# Fitting a helical minibinder to an aromatic site on a RelE/ParE toxin

A surface rich in tryptophan, phenylalanine, tyrosine and histidine poses a double problem. Its rings offer broad faces to bury, but their polar atoms and the nearby backbone need hydrogen-bond partners once water is displaced. Such a site, spread over helix and loops, was the challenge on this target, a type II toxin-antitoxin system RelE/ParE family toxin from Opitutaceae.

Target sequence: MGRLQSRQNQTHQPCRAVSPGLVKTVKNQPVEALDIVAGDLQAAYSHYNTWHFDGEAFFQNLLDDALYQVQLNPEIFAPKYKHFRRVILHHSYYAAYYVIEPDVTTVVAILDQRQDPQRIQKTLNQREPLRHLAAKRRQSHS

Starting binder, 76 residues: SELEEVYRELAVAISQEPDPELRAKLQAALPKLIGFDKMSEEEKFAISQEFIKIFKENPVSKKIVNLVNLFIFLGL

The predicted pose of the binder on its target:
């Protein structure tokens, strides 16, 4: 979970109640990642370490900035494919794909955008069962 | 372009390096980035490795390191 750096739970802001019948929400909820995303990160780190001094740290900073934005307002980016939303890492070929869940925003993939969009969609579809399993485990709590 | 803007920011940051020996080393390397985006992969790799070596061997500021990393990324 701490593998994807964001400003973890520095601010807890419940949905602010407004007039009855009108709801305005600024969500600030934690960002977590599926275990399988670790492989996506290692592939990106390997590429960045080849070309850049301290390339892993450089990539991590790009990712942290993008995920901090998602943490503060997960709805800022519209769904790109089905319910999967995408945040592009600035000045990067990579994007993080995520799903908004009731109390957590789950990163399901970090993928190079130069690949065929249909391969990206296939990856997201294949990972969806893993997201549901992780969600059920959160509800069970251990 | 964004690449040209980063190059100019990098040149300014290098000019502000207080150690004259390190500043001269960085100023000698800086022009090698001209036309980077049009270079072959082998040329890009060699230049990237040159900067990595400088950064490993010298206490270069984070600002300069970040600007070079950004430039190389944008040029790949």
């Amino acid at each position: 979970m701490g593998r994807l750096q964001s400003r973890q739970n520095q601010t807890h802001q419940p949905c602010r109640a407004v007039s009855p019948g009108l709801v305005k929400t600024v969500k600030n909820q934690p960002v977590e990642a599926l275990d399988i995303v670790a492989g996506d990160l290692q592939a990106a780190y390997s590429h960045y370490n080849t070309w850049h001094f301290d390339g892993e740290a450089f990539f991590q900073n790009l990712l942290d900035d993008a995920l901090y934005q998602v943490q503060l307002n997960p709805e800022i980016f519209a769904p790109k494919y089905k319910h999967f939303r995408r945040v592009i890492l600035h000045h990067s070929y990579y994007a993080a794909y995520y799903v908004i869940e009731p109390d957590v925003t789950t990163v399901v993939a970090i993928l190079d955008q130069r690949q065929d969009p249909q391969r990206i969609q296939k990856t997201l579809n294949q990972r969806e069962p893993l997201r549901h399993l992780a969600a059920k485990r959160r509800q069970s709590h251990s | 372009s964004e690449l040209e803007e980063v190059y100019r920011e990098l040149a300014v940051a290098i000019s502000q390096e207080p150690d004259p020996e390190l500043r001269a080393k960085l100023q000698a390397a800086l022009p090698k980035l001209i036309g980077f985006d049009k270079m072959s992969e082998e040329e890009k790799f060699a230049i990237s490795q040159e900067f990595i070596k400088i950064f490993k061997e010298n206490p270069v500021s984070k600002k300069i390191v970040n600007l070079v990393n950004l430039f190389i990324f944008l040029g790949l």

All structures and outcomes here were computed rather than measured, with each change in binding reflecting how a structure prediction model judged that mutant's interface. Each mutant was made from the current lead, initially the starting binder, and compared with it.

## 1. Phe55Lys

Phe55Lys replaced a ring on binder helix 3 that lay against target Phe53. The mutant was predicted to bind more weakly. It had no reliable modelled position on the target, but a charged lysine was plausibly a poor substitute for ring-to-ring contact.

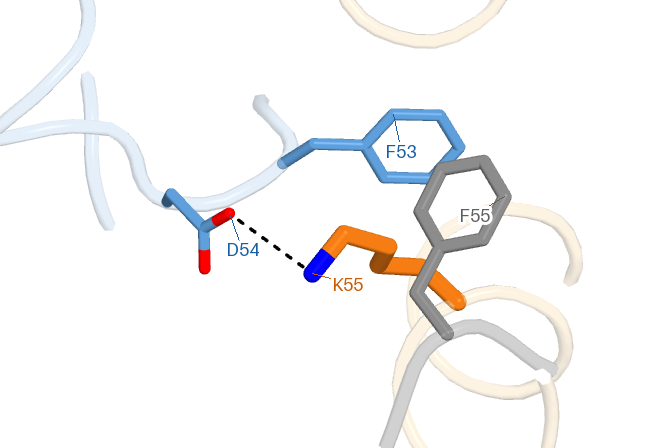
Phe55Lys beside target Phe53 and Asp54, with the old side chain gray, the new one orange and target residues blue. Here and below, any dashes link polar atoms that lie close in one sampled model; a bond that most other predictions lack is treated as absent in the text.

## 2. Asn69Val and Phe73Val

Both edits fell on binder helix 4. Asn69 had hydrogen-bonded to target His52 and the Phe53 backbone, while Phe73 touched target Tyr48, Phe58, His91, Ser92 and Tyr93. A large predicted loss followed, and the binding geometry became uncertain. Valine's side chain cannot hydrogen-bond, which may have mattered at position 69, though neither edit was isolated.

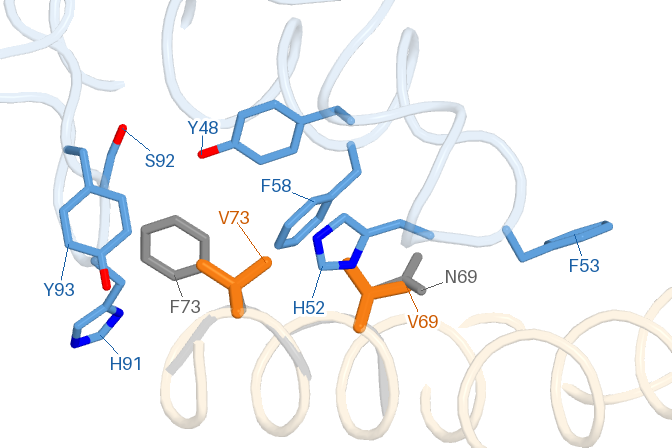
Asn69Val and Phe73Val laid onto the earlier pose, near target His52, Phe58 and His91.

## 3. Gln49Asn and Phe55Ile

On helix 3, Gln49Asn shortened an amide bonded to the backbone of target Thr50, and Phe55Ile removed the ring beside target Phe53. The pair underperformed in silico and could not be placed with confidence. Shorter reach, lost aromatic contact or both could have been responsible.

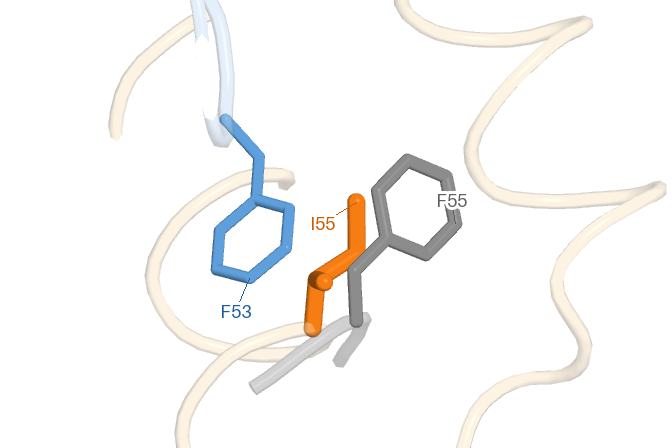
Phe55Ile beside target Phe53.

## 4. Ser48Tyr and Gln49Asn

Ser48Tyr enlarged a small binder residue resting on target Trp51, while Gln49Asn again shortened the partner of target Thr50. Together they were predicted to be very harmful. No dependable complex emerged; perhaps tyrosine needed more room than the tryptophan left.

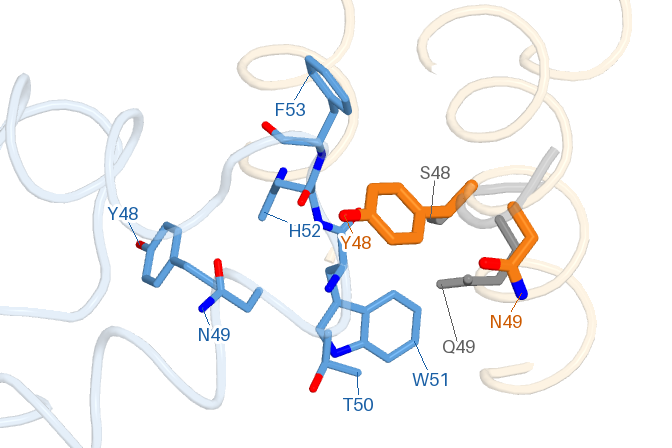
Ser48Tyr and Gln49Asn laid onto the earlier pose, near target Thr50 and Trp51.

## 5. Phe45Ser and Lys56Ile

On helix 3, Phe45Ser removed a ring covering target Thr50 and Trp51, and Lys56Ile replaced a flexible chain against target Phe53. The result was a predicted loss, leaving the starting binder in the lead. The docking was uncertain, but serine may have offered Trp51 too little nonpolar surface.

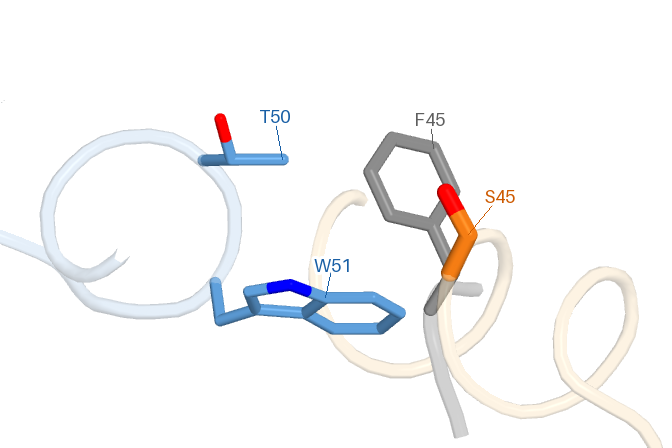
Phe45Ser beside target Thr50 and Trp51.

## 6. Phe45Leu and Lys56Gln

Phe45Leu and Lys56Gln altered the same binder positions, which had touched target Thr50 and Trp51, and target Phe53, respectively. This mutant was predicted to bind more tightly and became the current lead, carrying both edits forward.

Leu45 kept the Trp51 contact but gave up Thr50, and Gln56 still lay against Phe53. Leucine probably preserved nonpolar cover that serine could not, while glutamine offered a flexible chain without lysine's charge. Their separate contributions remained unknown.

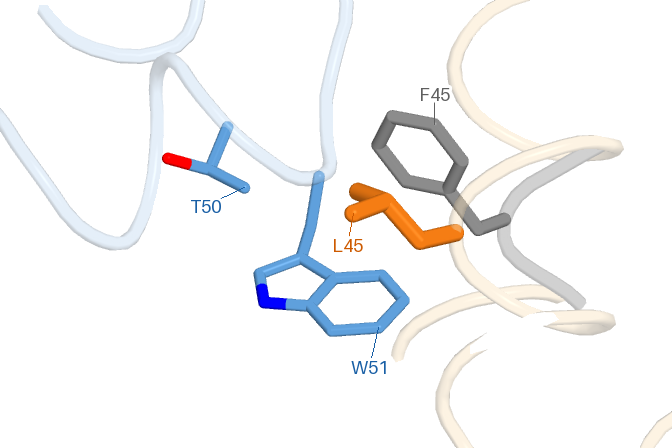
Phe45Leu beside target Thr50 and Trp51.

## 7. Gln56Met and Leu76Phe

Gln56Met made the neighbor of target Phe53 nonpolar, and Leu76Phe enlarged the binder's terminal loop residue, which touched target Trp51. Predicted binding was much weaker. Without a trustworthy pose the cause stayed open, although crowding near Trp51 was one possibility.

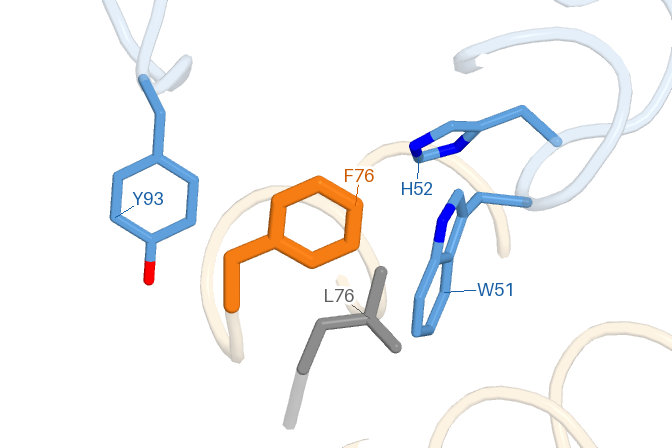
Leu76Phe near target Trp51, His52 and Tyr93.

## 8. Ser48Met and Phe55Tyr

Ser48Met lengthened the helix 3 side chain against target Trp51, and Phe55Tyr added a hydroxyl beside target Phe53. The mutant underperformed badly in silico, with no clear binding arrangement. As with Ser48Tyr, limited space at binder position 48 was a reasonable inference, though both enlargements came with another edit.

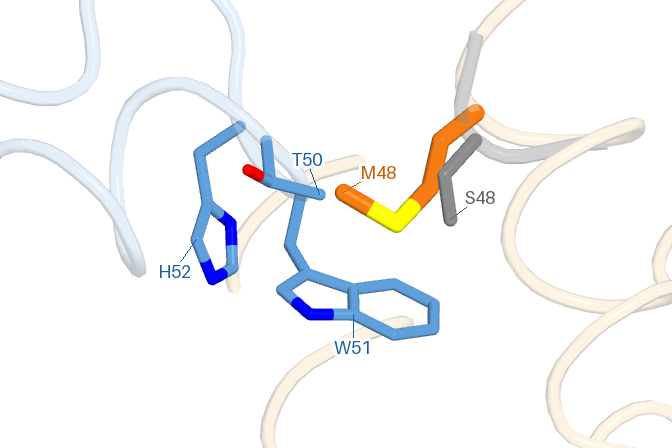
Ser48Met laid onto the earlier pose, near target Thr50, Trp51 and His52.

## 9. Gln49Phe and Phe73Trp

Gln49Phe replaced the amide bonded to target Thr50. Phe73Trp expanded a ring that, in the current lead, touched target His91, Ser92 and Tyr93. The predicted loss was large, and the binder's placement was doubtful. Phenylalanine could not supply the hydrogen bond, and tryptophan may have been too bulky.

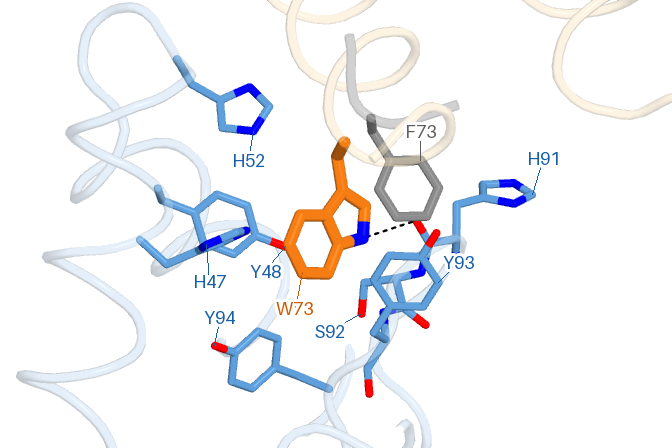
Phe73Trp near target Tyr48, His91, Ser92 and Tyr93.

## 10. Ile52Glu and Asn69Val

Ile52Glu put a charge where binder helix 3 met target His52 and Phe53, and Asn69Val replaced the helix 4 residue hydrogen-bonded to that pair. The combination was predicted to be severely harmful and yielded no credible complex. Burying a carboxylate and removing an amide partner could each have been costly.

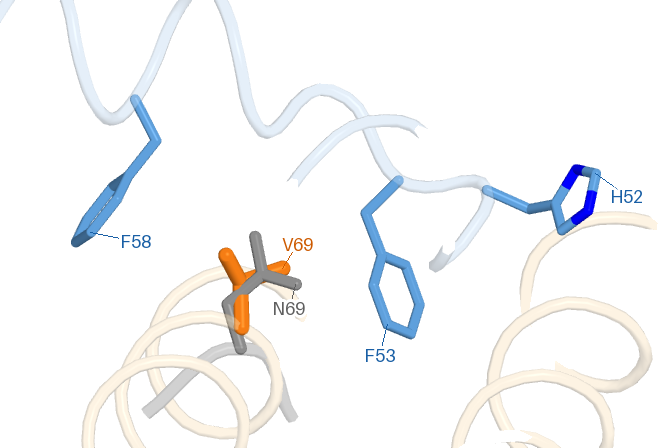
Asn69Val near target His52, Phe53 and Phe58.

## 11. Phe73Ala

Phe73Ala cut the helix 4 ring against target His91, Ser92 and Tyr93 down to a methyl group. It produced a large predicted gain, and the mutant became the current lead.

Ala73 touched target Phe58 instead, and binder Asn69 now added a side-chain hydrogen bond to target His52. The ring had probably kept helix 4 from seating well. Because this edit came alone, it showed that a side chain with extensive contacts could still be a predicted liability.

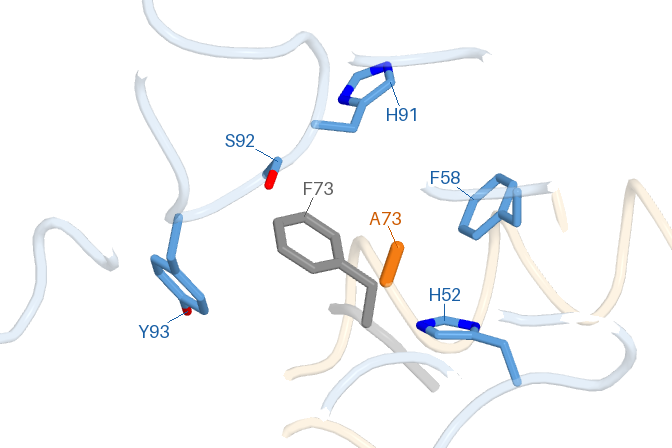
Phe73Ala among target His52, Phe58, His91, Ser92 and Tyr93.

## 12. Ile72Arg and Ala73Ser

Ile72Arg and Ala73Ser brought polar groups to helix 4 positions that touched target His52 and Phe58, respectively. The mutant was predicted to bind far more weakly. Its pose was unresolved, but stripping water from a bulky charge or a hydroxyl may have cost more than these rings could repay.

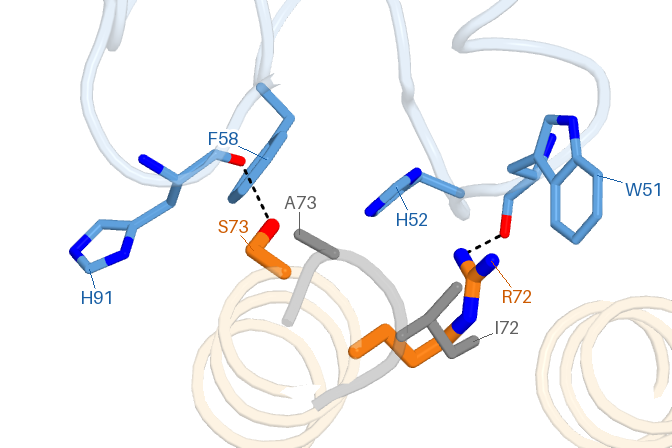
Ile72Arg and Ala73Ser near target Trp51, His52 and Phe58.

## 13. Leu74Ala

Leu74Ala trimmed a helix 4 side chain lying against target His91. The edit was predicted to be harmful. Ala74 only grazed the histidine, and binder Asn69 lost its side-chain hydrogen bond to target His52. New packing of binder Glu2 on target His91, and binder Leu70 on target Phe58, did not compensate. Bulk at position 74 apparently helped hold the helix in place.

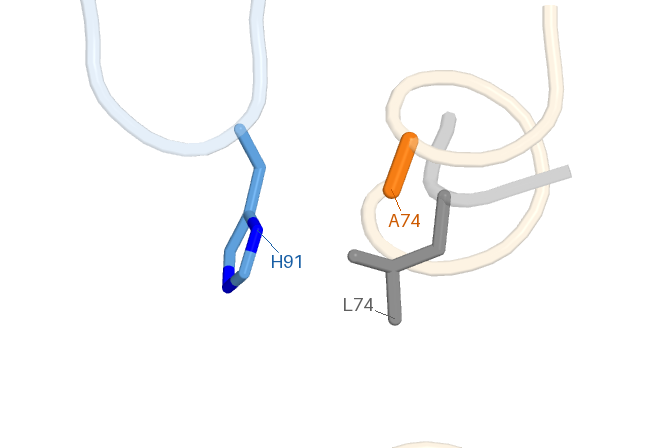
Leu74Ala beside target His91.

## 14. Asn69Asp and Ala73Gln

Asn69Asp charged the binder residue bonded to target His52 and Phe53, while Ala73Gln lengthened the one against target Phe58. A large predicted loss resulted, with no settled geometry. Aspartate lacks asparagine's side-chain hydrogen-bond donor, and glutamine may have restored crowding at position 73.

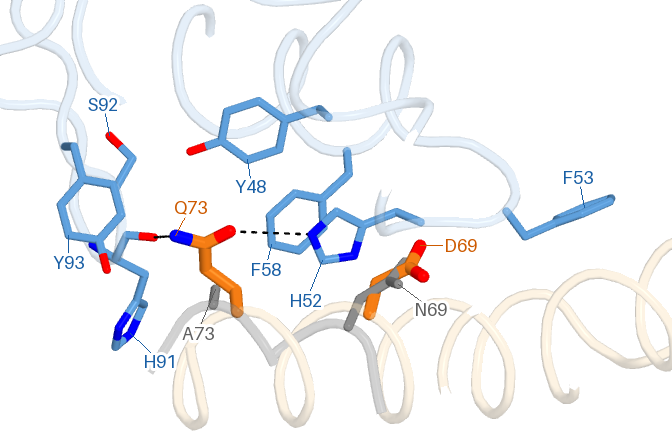
Asn69Asp and Ala73Gln near target His52, Phe53 and Phe58.

## 15. Glu2Gly and Ala73Gly

Glu2Gly removed a helix 1 side chain hydrogen-bonded to target His91, and Ala73Gly removed the methyl against target Phe58. This mutant underperformed in silico. Gly2 made no lasting contact, and Gly73 merely brushed target His52. Either lost interaction could have mattered, as could glycine's tendency to loosen helices.

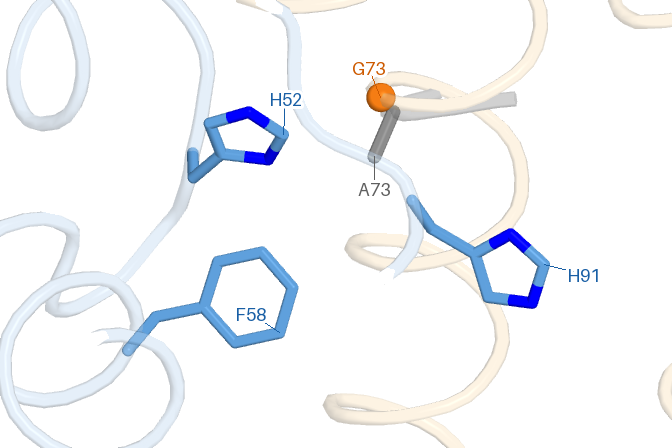
Ala73Gly near target His52, Phe58 and His91.

## 16. Gln16Lys and Leu74Ile

Gln16Lys changed a helix 1 residue with no persistent target contact, and Leu74Ile reshaped the side chain against target His91. The pair outperformed the current lead in silico, and both edits were carried forward.

Lys16 also lacked a regular partner on the target, and Ile74 still met His91, so the contacts did not explain the gain. Isoleucine may have fitted the ring better, but an indirect effect of lysine could not be excluded.

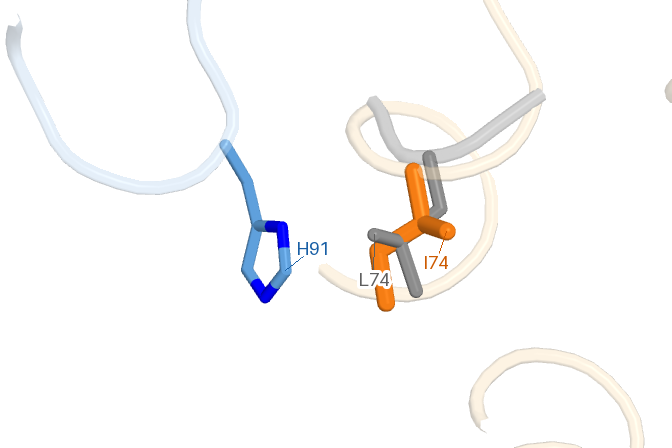
Leu74Ile beside target His91.

## 17. Ile74Met and Leu76Phe

Ile74Met altered that His91 contact again. Leu76Phe replaced a leucine that touched target Trp51 and hydrogen-bonded through its backbone to target Tyr93. Modelled binding weakened sharply.

Met74 still touched His91, and Phe76 lay against Trp51 and Tyr93. Elsewhere, however, binder Glu2 lost its hydrogen bond to His91, and the backbone of binder Asn69 lost its bond to target His52. The new side chains seemed to fit at the expense of polar geometry.

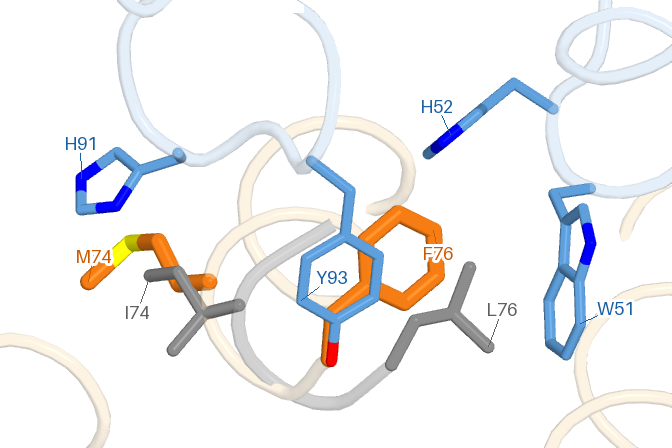
Ile74Met and Leu76Phe near target Trp51, His91 and Tyr93.

## 18. Leu70Asp

Leu70Asp placed an acid where helix 4 touched target His91. The edit was predicted to be harmless but brought no clear gain, so the current lead kept leucine. Asp70 barely reached target Phe58, suggesting a peripheral position where a charge could stay hydrated.

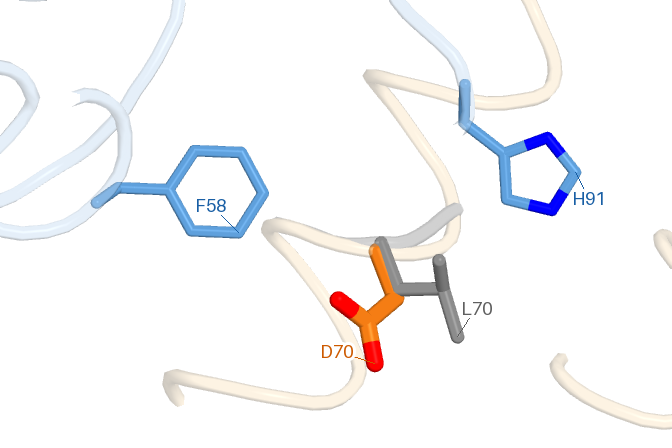
Leu70Asp near target Phe58 and His91.

## 19. Asn69Leu and Ile72Val

Asn69Leu exchanged the amide bonded to target His52 and Phe53 for a similarly sized hydrocarbon, and Ile72Val shortened another binder contact with His52. The mutant was predicted to bind much more weakly and could not be positioned reliably. Every replacement of Asn69 had accompanied a large loss, suggesting that its hydrogen bonds mattered, though none was tested alone.

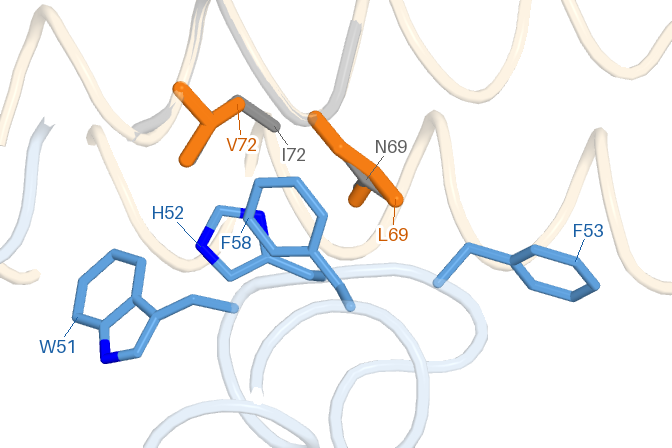
Asn69Leu and Ile72Val laid onto the earlier pose, near target His52, Phe53 and Phe58.

## What this target wants from a binder

The best design was mutant 16, carrying Gln16Lys, Phe45Leu, Lys56Gln, Phe73Ala and Leu74Ile. It was predicted to bind far more tightly than the starting binder, with a confidently modelled interface.

Final sequence: SELEEVYRELAVAISKEPDPELRAKLQAALPKLIGFDKMSEEEKLAISQEFIKIFQENPVSKKIVNLVNLFIAIGL

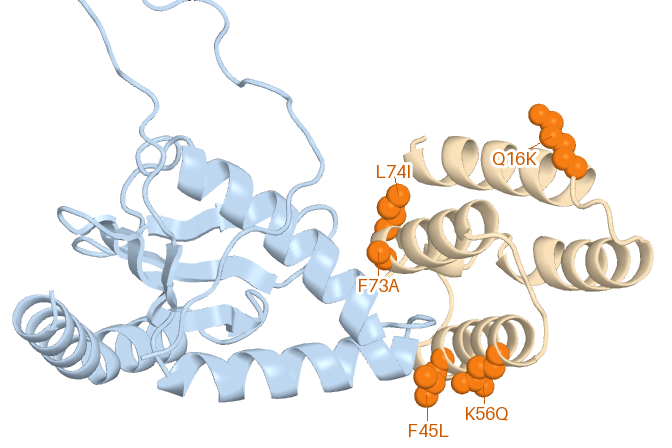
The final complex, with the target pale blue, the binder pale orange and side chains that differ from the start as orange spheres.

The predictions favored a binder that enclosed target Trp51, His52 and Phe53 without crowding them. Binder Glu41, Lys44, Leu45, Ser48 and Leu76 surrounded the tryptophan, while binder Ile52, Phe55, Gln56, Val65 and Ile72 covered the other rings. Amides at binder positions 49 and 69 bonded to the target backbone, with Asn69 also engaging His52. The clearest preferences were for alanine over phenylalanine at position 73, facing target Phe58, and for a branched nonpolar residue over alanine at 74, facing target His91 alongside binder Glu2. Position 70 tolerated a charge.

The predictions disfavored added bulk at binder positions 48 and 76, charges at 52, 55 and 72, serine at 45, and replacement of Gln49 or Asn69. Apart from the charge at 55, those cautions rested on paired edits and were correspondingly less certain.